Reshaping a nanobody against a YCII-related protein

The nanobody covers a mixed surface on a YCII-related domain-containing protein from Micrococcaceae: several largely nonpolar strands, the helices beside them, and a proline-containing loop, with acidic residues scattered nearby.

Target sequence: MPQFMISVWHAPGIQQRPTGPYGSEEEMQAAFQAVGEFNEQLQAEGAWVFACGLDAPELASVVDGRREEPRVTQGPLAKSMESMGGFWIVEASGPEQAREIATRASRACGQRVELRPLQG

Starting nanobody: QVQLVESGGGMVQPGGSLRLSCAASGFIFSHSHMSWVRRAPGKGPEWVSTISYLGDSTDYADSVKGRFTISRDNAKNTLYLQMNSLKPEDTALYYCAKRDGYDVGAKIYWGQGTQVTVSS

The predicted pose of the binder on its target:
Amino acid sequence: MPQFMISVWHAPGIQQRPTGPYGSEEEMQAAFQAVGEFNEQLQAEGAWVFACGLDAPELASVVDGRREEPRVTQGPLAKSMESMGGFWIVEASGPEQAREIATRASRACGQRVELRPLQG
Amino acid sequence: QVQLVESGGGMVQPGGSLRLSCAASGFIFSHSHMSWVRRAPGKGPEWVSTISYLGDSTDYADSVKGRFTISRDNAKNTLYLQMNSLKPEDTALYYCAKRDGYDVGAKIYWGQGTQVTVSS
Repeated sequence: MPQFMISVWHAPGIQQRPTGPYGSEEEMQAAFQAVGEFNEQLQAEGAWVFACGLDAPELASVVDGRREEPRVTQGPLAKSMESMGGFWIVEASGPEQAREIATRASRACGQRVELRPLQG
Repeated sequence: QVQLVESGGGMVQPGGSLRLSCAASGFIFSHSHMSWVRRAPGKGPEWVSTISYLGDSTDYADSVKGRFTISRDNAKNTLYLQMNSLKPEDTALYYCAKRDGYDVGAKIYWGQGTQVTVSS
């Protein structure tokens, strides 16, 4: 069955905030509840493969091992741009079902999401 | 494995003080925003306070503002809650909480909790 990544992206600084992209603890808790229900629905539908949040992009490293002396720099690869904050890997019968799943993900978390097919 | 172990609870008279601790392991503590949540008898979970992963931002439920102080020691992987001017309404099982995937993987890790009882 084809697999797709559904990912959430944040502007610089958003994940340093304890409430992330949400304006309050109450707003974040409501989104948390809605995402939990969506995740349970995915599992019941047999569409769940994996999901994970990522630490703040300010905690990332860029590692370049293409040369004999590897280079490591602090921060995300694409500076001054949005960075991935988390992702789902889902199974869907095709692009149309995957888009329907991504729509529910976007509504649940209250964020735009990127839908991208996995190679394979 | 994420492990959270709360301690420091006990019985105290109204107006008294307690300091709760939470020993964390199985994850990079200094990368995680942390929260205290409590559950009073016959009630559901109530958010108490949150602290950012750097410790530079804190927030509190209205019911505890000015009386409770959240803090963390990232070198010791420990979260704290200083509770002053305790009231009978603060009687609850207090949990240390780590949230993963705020807008995606929506998972909460809890300890077993530590009981705080405020009575005459």

Every structure and binding outcome here comes from computation, and none is measured. Residues are numbered sequentially along each chain, without an antibody scheme. Each variant is built from and compared with the working design, the best one so far.

1. Problem: Binder His31, in CDR1, hydrogen-bonds to target Asp55 and rests against it and Leu59. Should H31I be considered a gain-of-binding variant? Solution: No, it is predicted to lose a great deal of binding. The variant cannot be placed reliably on the target. Isoleucine's side chain cannot hydrogen-bond, which suggests that the link to Asp55 helps anchor the nanobody.

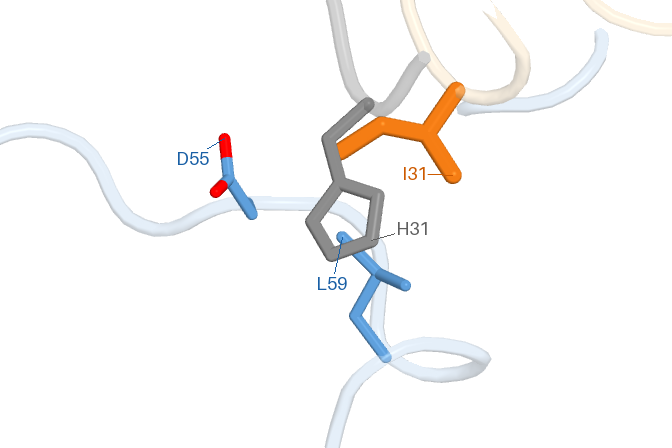
H31I is shown with the old side chain in gray, the new one in orange, and target Asp55 and Leu59 in blue. Here and below, any dashes link polar atoms that lie close in one sampled model; a bond that most other predictions lack is treated as absent in the text.

2. Problem: Binder His33, also in CDR1, hydrogen-bonds to the backbone of target Gln15 and Arg17 and lies along Gln16, Arg17 and Pro18. What would you expect from H33L? Solution: Expect weaker binding, likely. Leucine touches only Pro18, and binder Ser52 loses its own contact with that proline. Exposed backbone probably needs a polar partner here.

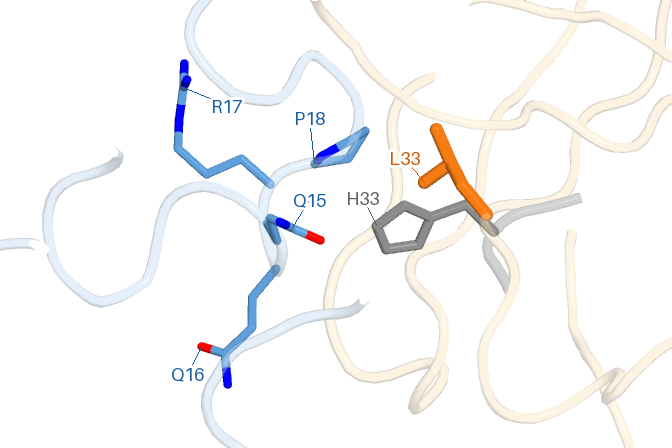
H33L is shown beside target Gln15, Gln16, Arg17 and Pro18.

3. Problem: H33R replaces the same backbone-bonding histidine with a long, positive side chain. Would it be expected to raise or lower binding? Solution: Lower it, most likely. Arginine also keeps only target Pro18. Binder Asp59 takes over from Ser52 against that proline, and binder His31 fits less closely against target Asp55. Polarity alone seems insufficient without histidine's compact shape.

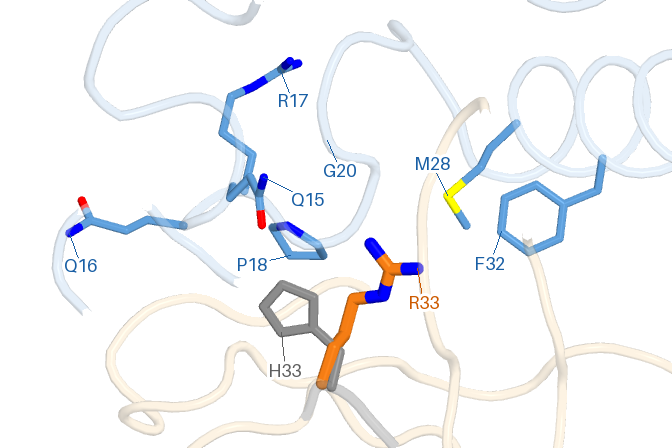
H33R is shown with target Gln15 through Pro18, Met28 and Phe32.

4. Problem: Binder Gly101, in CDR3, only grazes target Gly53. Should G101E count as a gain-of-binding variant? Solution: No, predicted binding is about the same, so glycine stays. Glutamate rests against Gly53, and binder Tyr102 reaches target Phe32. The cost of bringing an unpaired charge to the surface may offset the added contact.

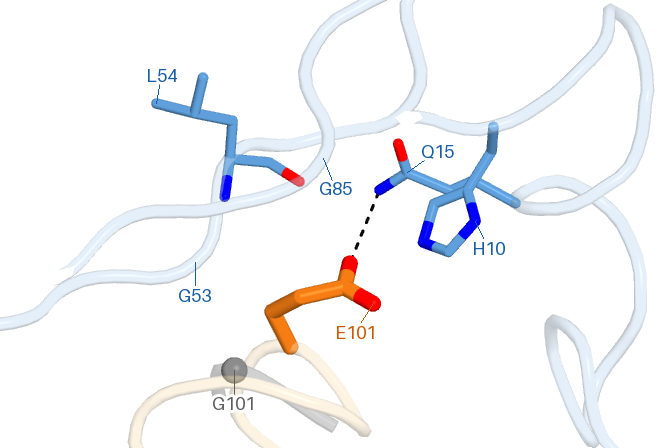
G101E is shown near target Gly53, Leu54 and Gly85.

5. Problem: Binder Ser52, in CDR2, sits against target Pro18. What would you expect if S52H were applied? Solution: Expect much weaker binding. The new histidine bonds to the backbone of target Gln15 and touches Gln16, but binder His33 loses its hold on target Gln16 and Arg17, including a backbone hydrogen bond. The bulky ring apparently competes with a useful neighbor.

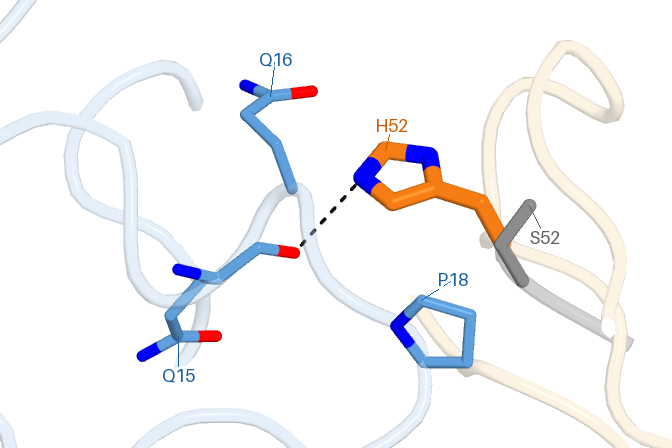
S52H is shown beside target Gln15, Gln16 and Pro18.

6. Problem: S52N exchanges that same serine, next to target Pro18, for an amide. Would it be expected to raise or lower binding? Solution: Raise it, most likely, and S52N enters the working design. Asparagine hydrogen-bonds to the backbone of target Gln16. Binder His33 gives up some contact with target Arg17 but keeps its hydrogen bonds. Asparagine seems long enough to reach the backbone, yet small enough to share the space.

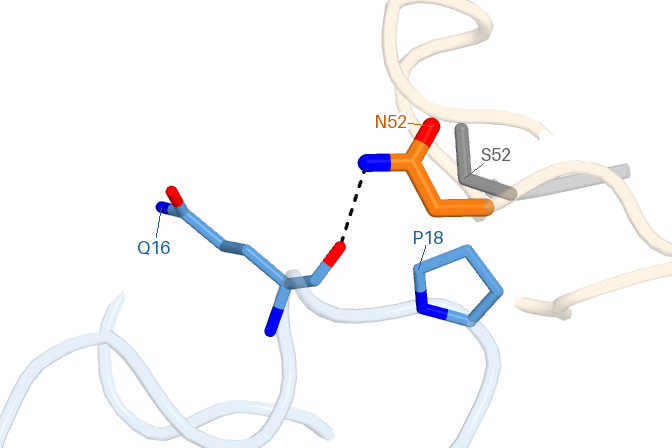
S52N is shown beside target Gln16 and Pro18.

7. Problem: Binder Tyr53, in CDR2, lies against target Gln16, Ala56 and Leu59. Is Y53H a gain-of-binding variant? Solution: No, it is predicted to lose binding. Histidine trades those contacts for a hydrogen bond to target Glu58, while binder Asp59 meets target Pro18. The new bond probably cannot repay the loss of a broad ring covering nonpolar surface.

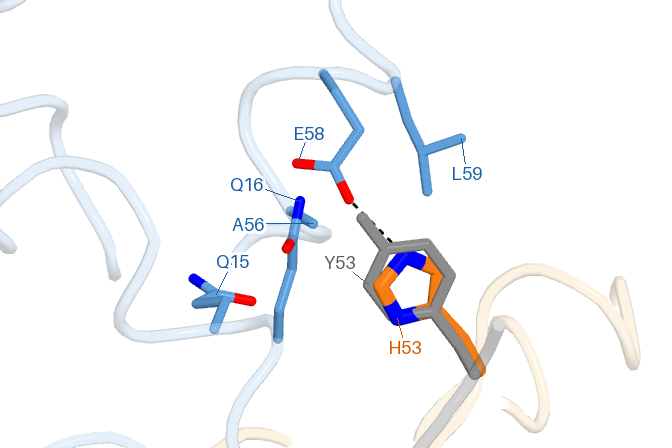
Y53H is shown with target Gln16, Ala56, Glu58 and Leu59.

8. Problem: Binder Gly101 now brushes target Phe32 and Gly53. What would you expect from G101A? Solution: Expect weaker binding, likely. Alanine settles against Gly53 with no contact lost elsewhere, so the contacts do not explain the drop. Simple crowding is doubtful too, since the larger glutamate is tolerated in the starting design.

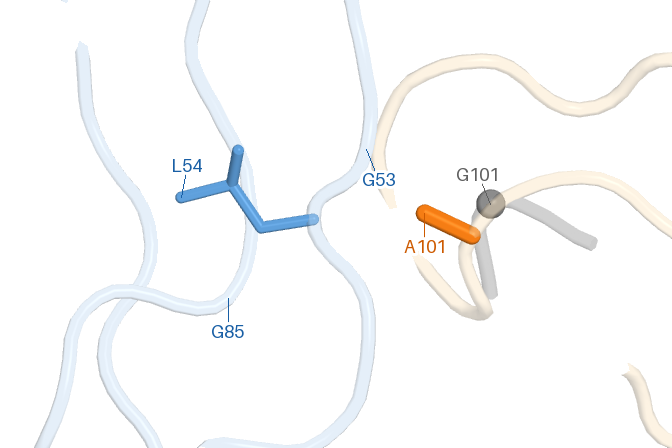
G101A is shown near target Gly53, Leu54 and Gly85.

9. Problem: Binder Asn52 bonds to the backbone of target Gln16, while binder Tyr102, in CDR3, contacts target Gln15, Thr19, Gly20, Pro21 and Met28. Would N52S with Y102W raise or lower predicted binding? Solution: Lower it, and sharply. Serine scarcely reaches Gln16. Tryptophan keeps tyrosine's partners and adds target Pro18, but binder Arg99 loses its salt bridge to target Glu25. Undoing S52N probably explains part of the drop, and the larger ring may add to it by unsettling CDR3.

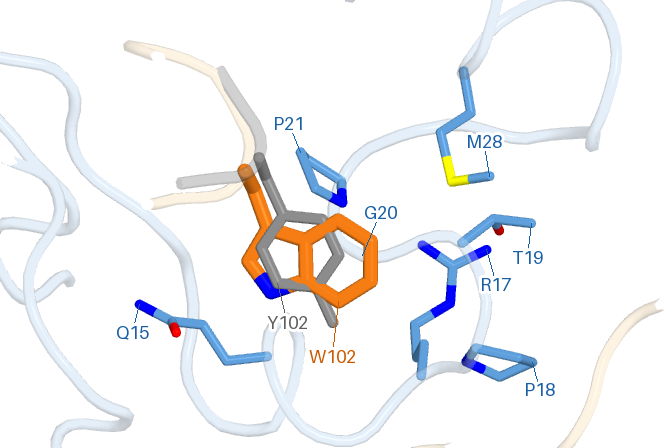
Y102W is shown with target Gln15, Pro18 through Pro21, and Met28.

10. Problem: Binder His31 still hydrogen-bonds to target Asp55 and touches Leu59. Should H31V be considered a gain-of-binding variant? Solution: No, the predicted loss is large. As with isoleucine, no dependable bound arrangement emerges. Branched nonpolar residues of different sizes fare alike, which points to the missing polar ring as the likely cause.

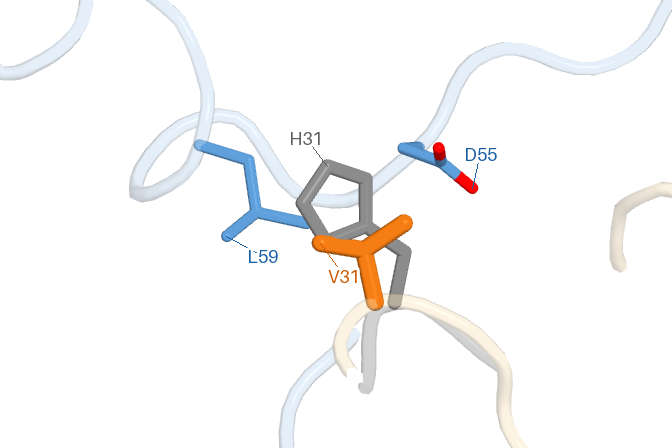
H31V is shown with target Asp55 and Leu59.

11. Problem: Binder Tyr53 covers target Gln16, Ala56 and Leu59, and binder Tyr102 meets target Gln15, Thr19 through Pro21, and Met28. What would you expect from Y53F with Y102R? Solution: Expect weaker binding, likely. Phenylalanine preserves the contacts at 53, whereas arginine leaves the old partners of 102 for target Gly53. That makes arginine the likelier culprit, although neither change is tried alone.

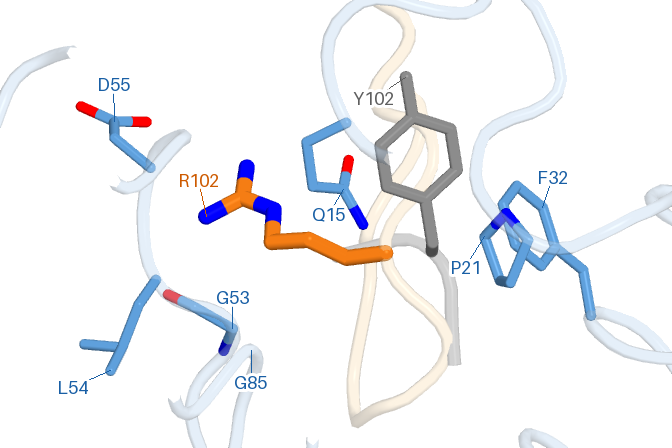
Y102R is shown with target Gln15, Pro21, Gly53 and Asp55.

12. Problem: Binder Tyr53 rests on target Gln16, Ala56 and Leu59, while binder Gly101 skims target Phe32 and Gly53. Would Y53W with G101K be expected to raise or lower binding? Solution: Lower it, most likely. Tryptophan bonds to the backbone of target Gln15 and touches Ala56, Glu58 and Leu59. Lysine runs along target Gly53 and Leu54 to form a salt bridge with Asp55. Binder Tyr102 and Asp103 gain hydrogen bonds, but binder Val104 and Ala106 lose target Val8 and Phe32, respectively. The polar gains may come at the expense of nonpolar fit, with neither change separately to blame.

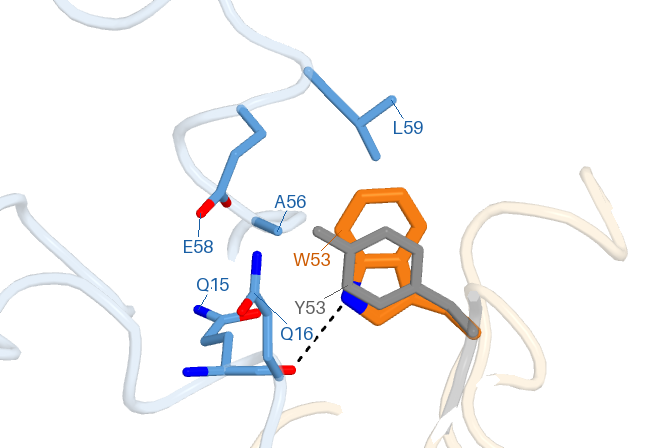
Y53W is shown with target Gln15, Ala56, Glu58 and Leu59.

13. Problem: In CDR3, binder Asp103 touches target Val8 and Gln111 and hydrogen-bonds to His10, while binder Ala106 touches target Phe32. Is D103I with A106P a gain-of-binding variant? Solution: Yes, it is predicted to gain binding, and both changes are kept. Isoleucine contacts target Val8 and Pro21, and proline spans target Phe32 and Val35. Binder Asn52 gains target Pro18, though binder Val104 and Ile108 lose target Val8 and Phe32, respectively. Removing a charge from greasy surroundings and stiffening the loop could each help, but their effects cannot be separated.

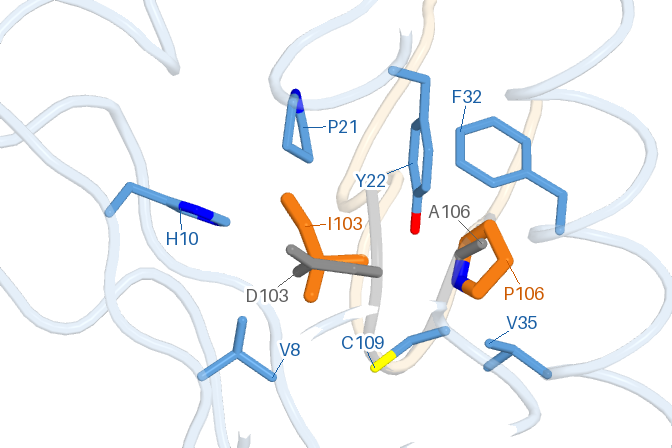
D103I and A106P are shown with target Val8, His10, Pro21, Phe32 and Val35.

14. Problem: Binder Arg99, in CDR3, forms a salt bridge with target Glu25, and binder Tyr102 now only grazes target Phe32. What would you expect from R99E with Y102L? Solution: Expect much weaker binding. Glutamate hydrogen-bonds to target Gln29 but sits close to the negative Glu25, while leucine contacts target Met28 and Phe32. Turning attraction into repulsion is a plausible cause, although losing the tyrosine may also matter.

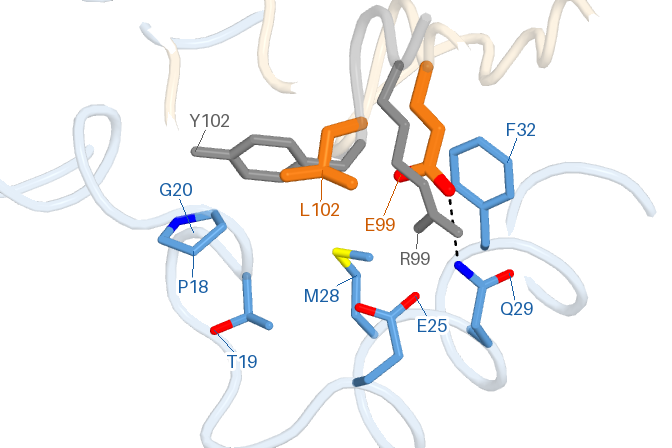
R99E and Y102L are shown with target Glu25, Met28, Gln29 and Phe32.

15. Problem: Binder Gly105, in CDR3, makes only glancing contact with target Val35 and Asn39. Would G105N be expected to raise or lower binding? Solution: Raise it, most likely, and G105N joins the working design. Asparagine hydrogen-bonds to target Asn39 and rests against Ala51. Binder Arg99 also reaches target Phe32, and binder Tyr102 touches and bonds to target His10. The amide appears to fill unused space and may help seat the whole loop.

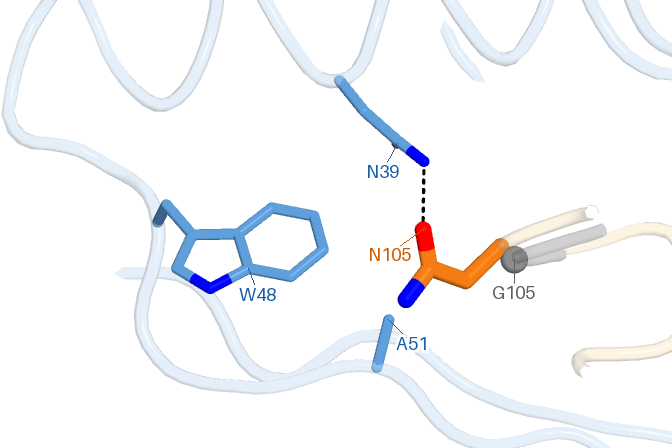
G105N is shown with target Asn39, Trp48 and Ala51.

16. Problem: Binder Gly101 lies just within reach of target Gly53. Should G101P be considered a gain-of-binding variant? Solution: No, it is predicted to lose binding. Proline meets target Gly20, and binder Ile103 and Val104 gain target Cys109 and Ala51, respectively. However, binder Arg99 leaves target Met28 and Phe32, and the Val104 backbone loses its hydrogen bond to target Trp88. Proline's restricted backbone probably bends CDR3 into a less suitable shape.

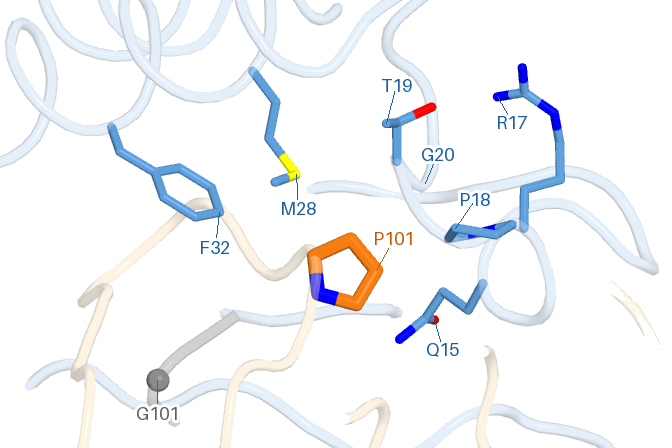
G101P is shown near target Gly20, Met28 and Phe32, with the old binder laid onto the new pose.

The best design overall carries S52N, D103I, G105N and A106P. Its predicted binding is far better than that of the starting nanobody, and its interface is modelled with confidence.

Final nanobody: QVQLVESGGGMVQPGGSLRLSCAASGFIFSHSHMSWVRRAPGKGPEWVSTINYLGDSTDYADSVKGRFTISRDNAKNTLYLQMNSLKPEDTALYYCAKRDGYIVNPKIYWGQGTQVTVSS

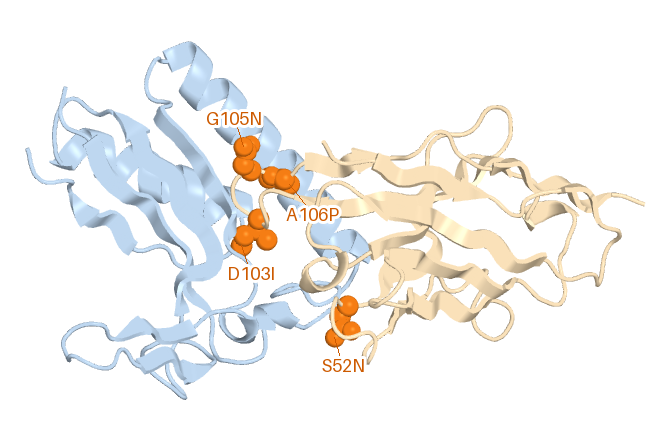
The whole final complex is shown with the target in pale blue, the binder in pale orange, and side chains that differ from the start as orange spheres.

Against this target, the predictions favor compact polar side chains at binder positions 31, 33 and 52. Histidine at 31 pairs with target Asp55, while histidine at 33 and asparagine at 52 share the target backbone from Gln15 to Arg17. Tyrosine at binder position 53 covers target Ala56 and Leu59.

In CDR3, they favor nonpolar side chains supported by hydrogen bonds. Binder Ile103 and Pro106, introduced together, cover target Val8, Pro21, Tyr22, Phe32 and Val35. Binder Val104, never varied, lies on the target strand from Gly86 to Trp88, and binder Asn105 bonds to target Asn39. Binder Arg99 and Tyr102 seem worth keeping, though they are changed only in paired variants and their partners shift. In the final model, Arg99 lies against target Met28 and Phe32 without its earlier salt bridge.

The predictions disfavor aliphatic residues at binder position 31, leucine or arginine at 33, histidine at 52 or 53, and probably a negative charge facing target Glu25. Nothing tried at binder position 101 improves on glycine. Above all, they favor new contacts that leave the existing backbone hydrogen bonds in place.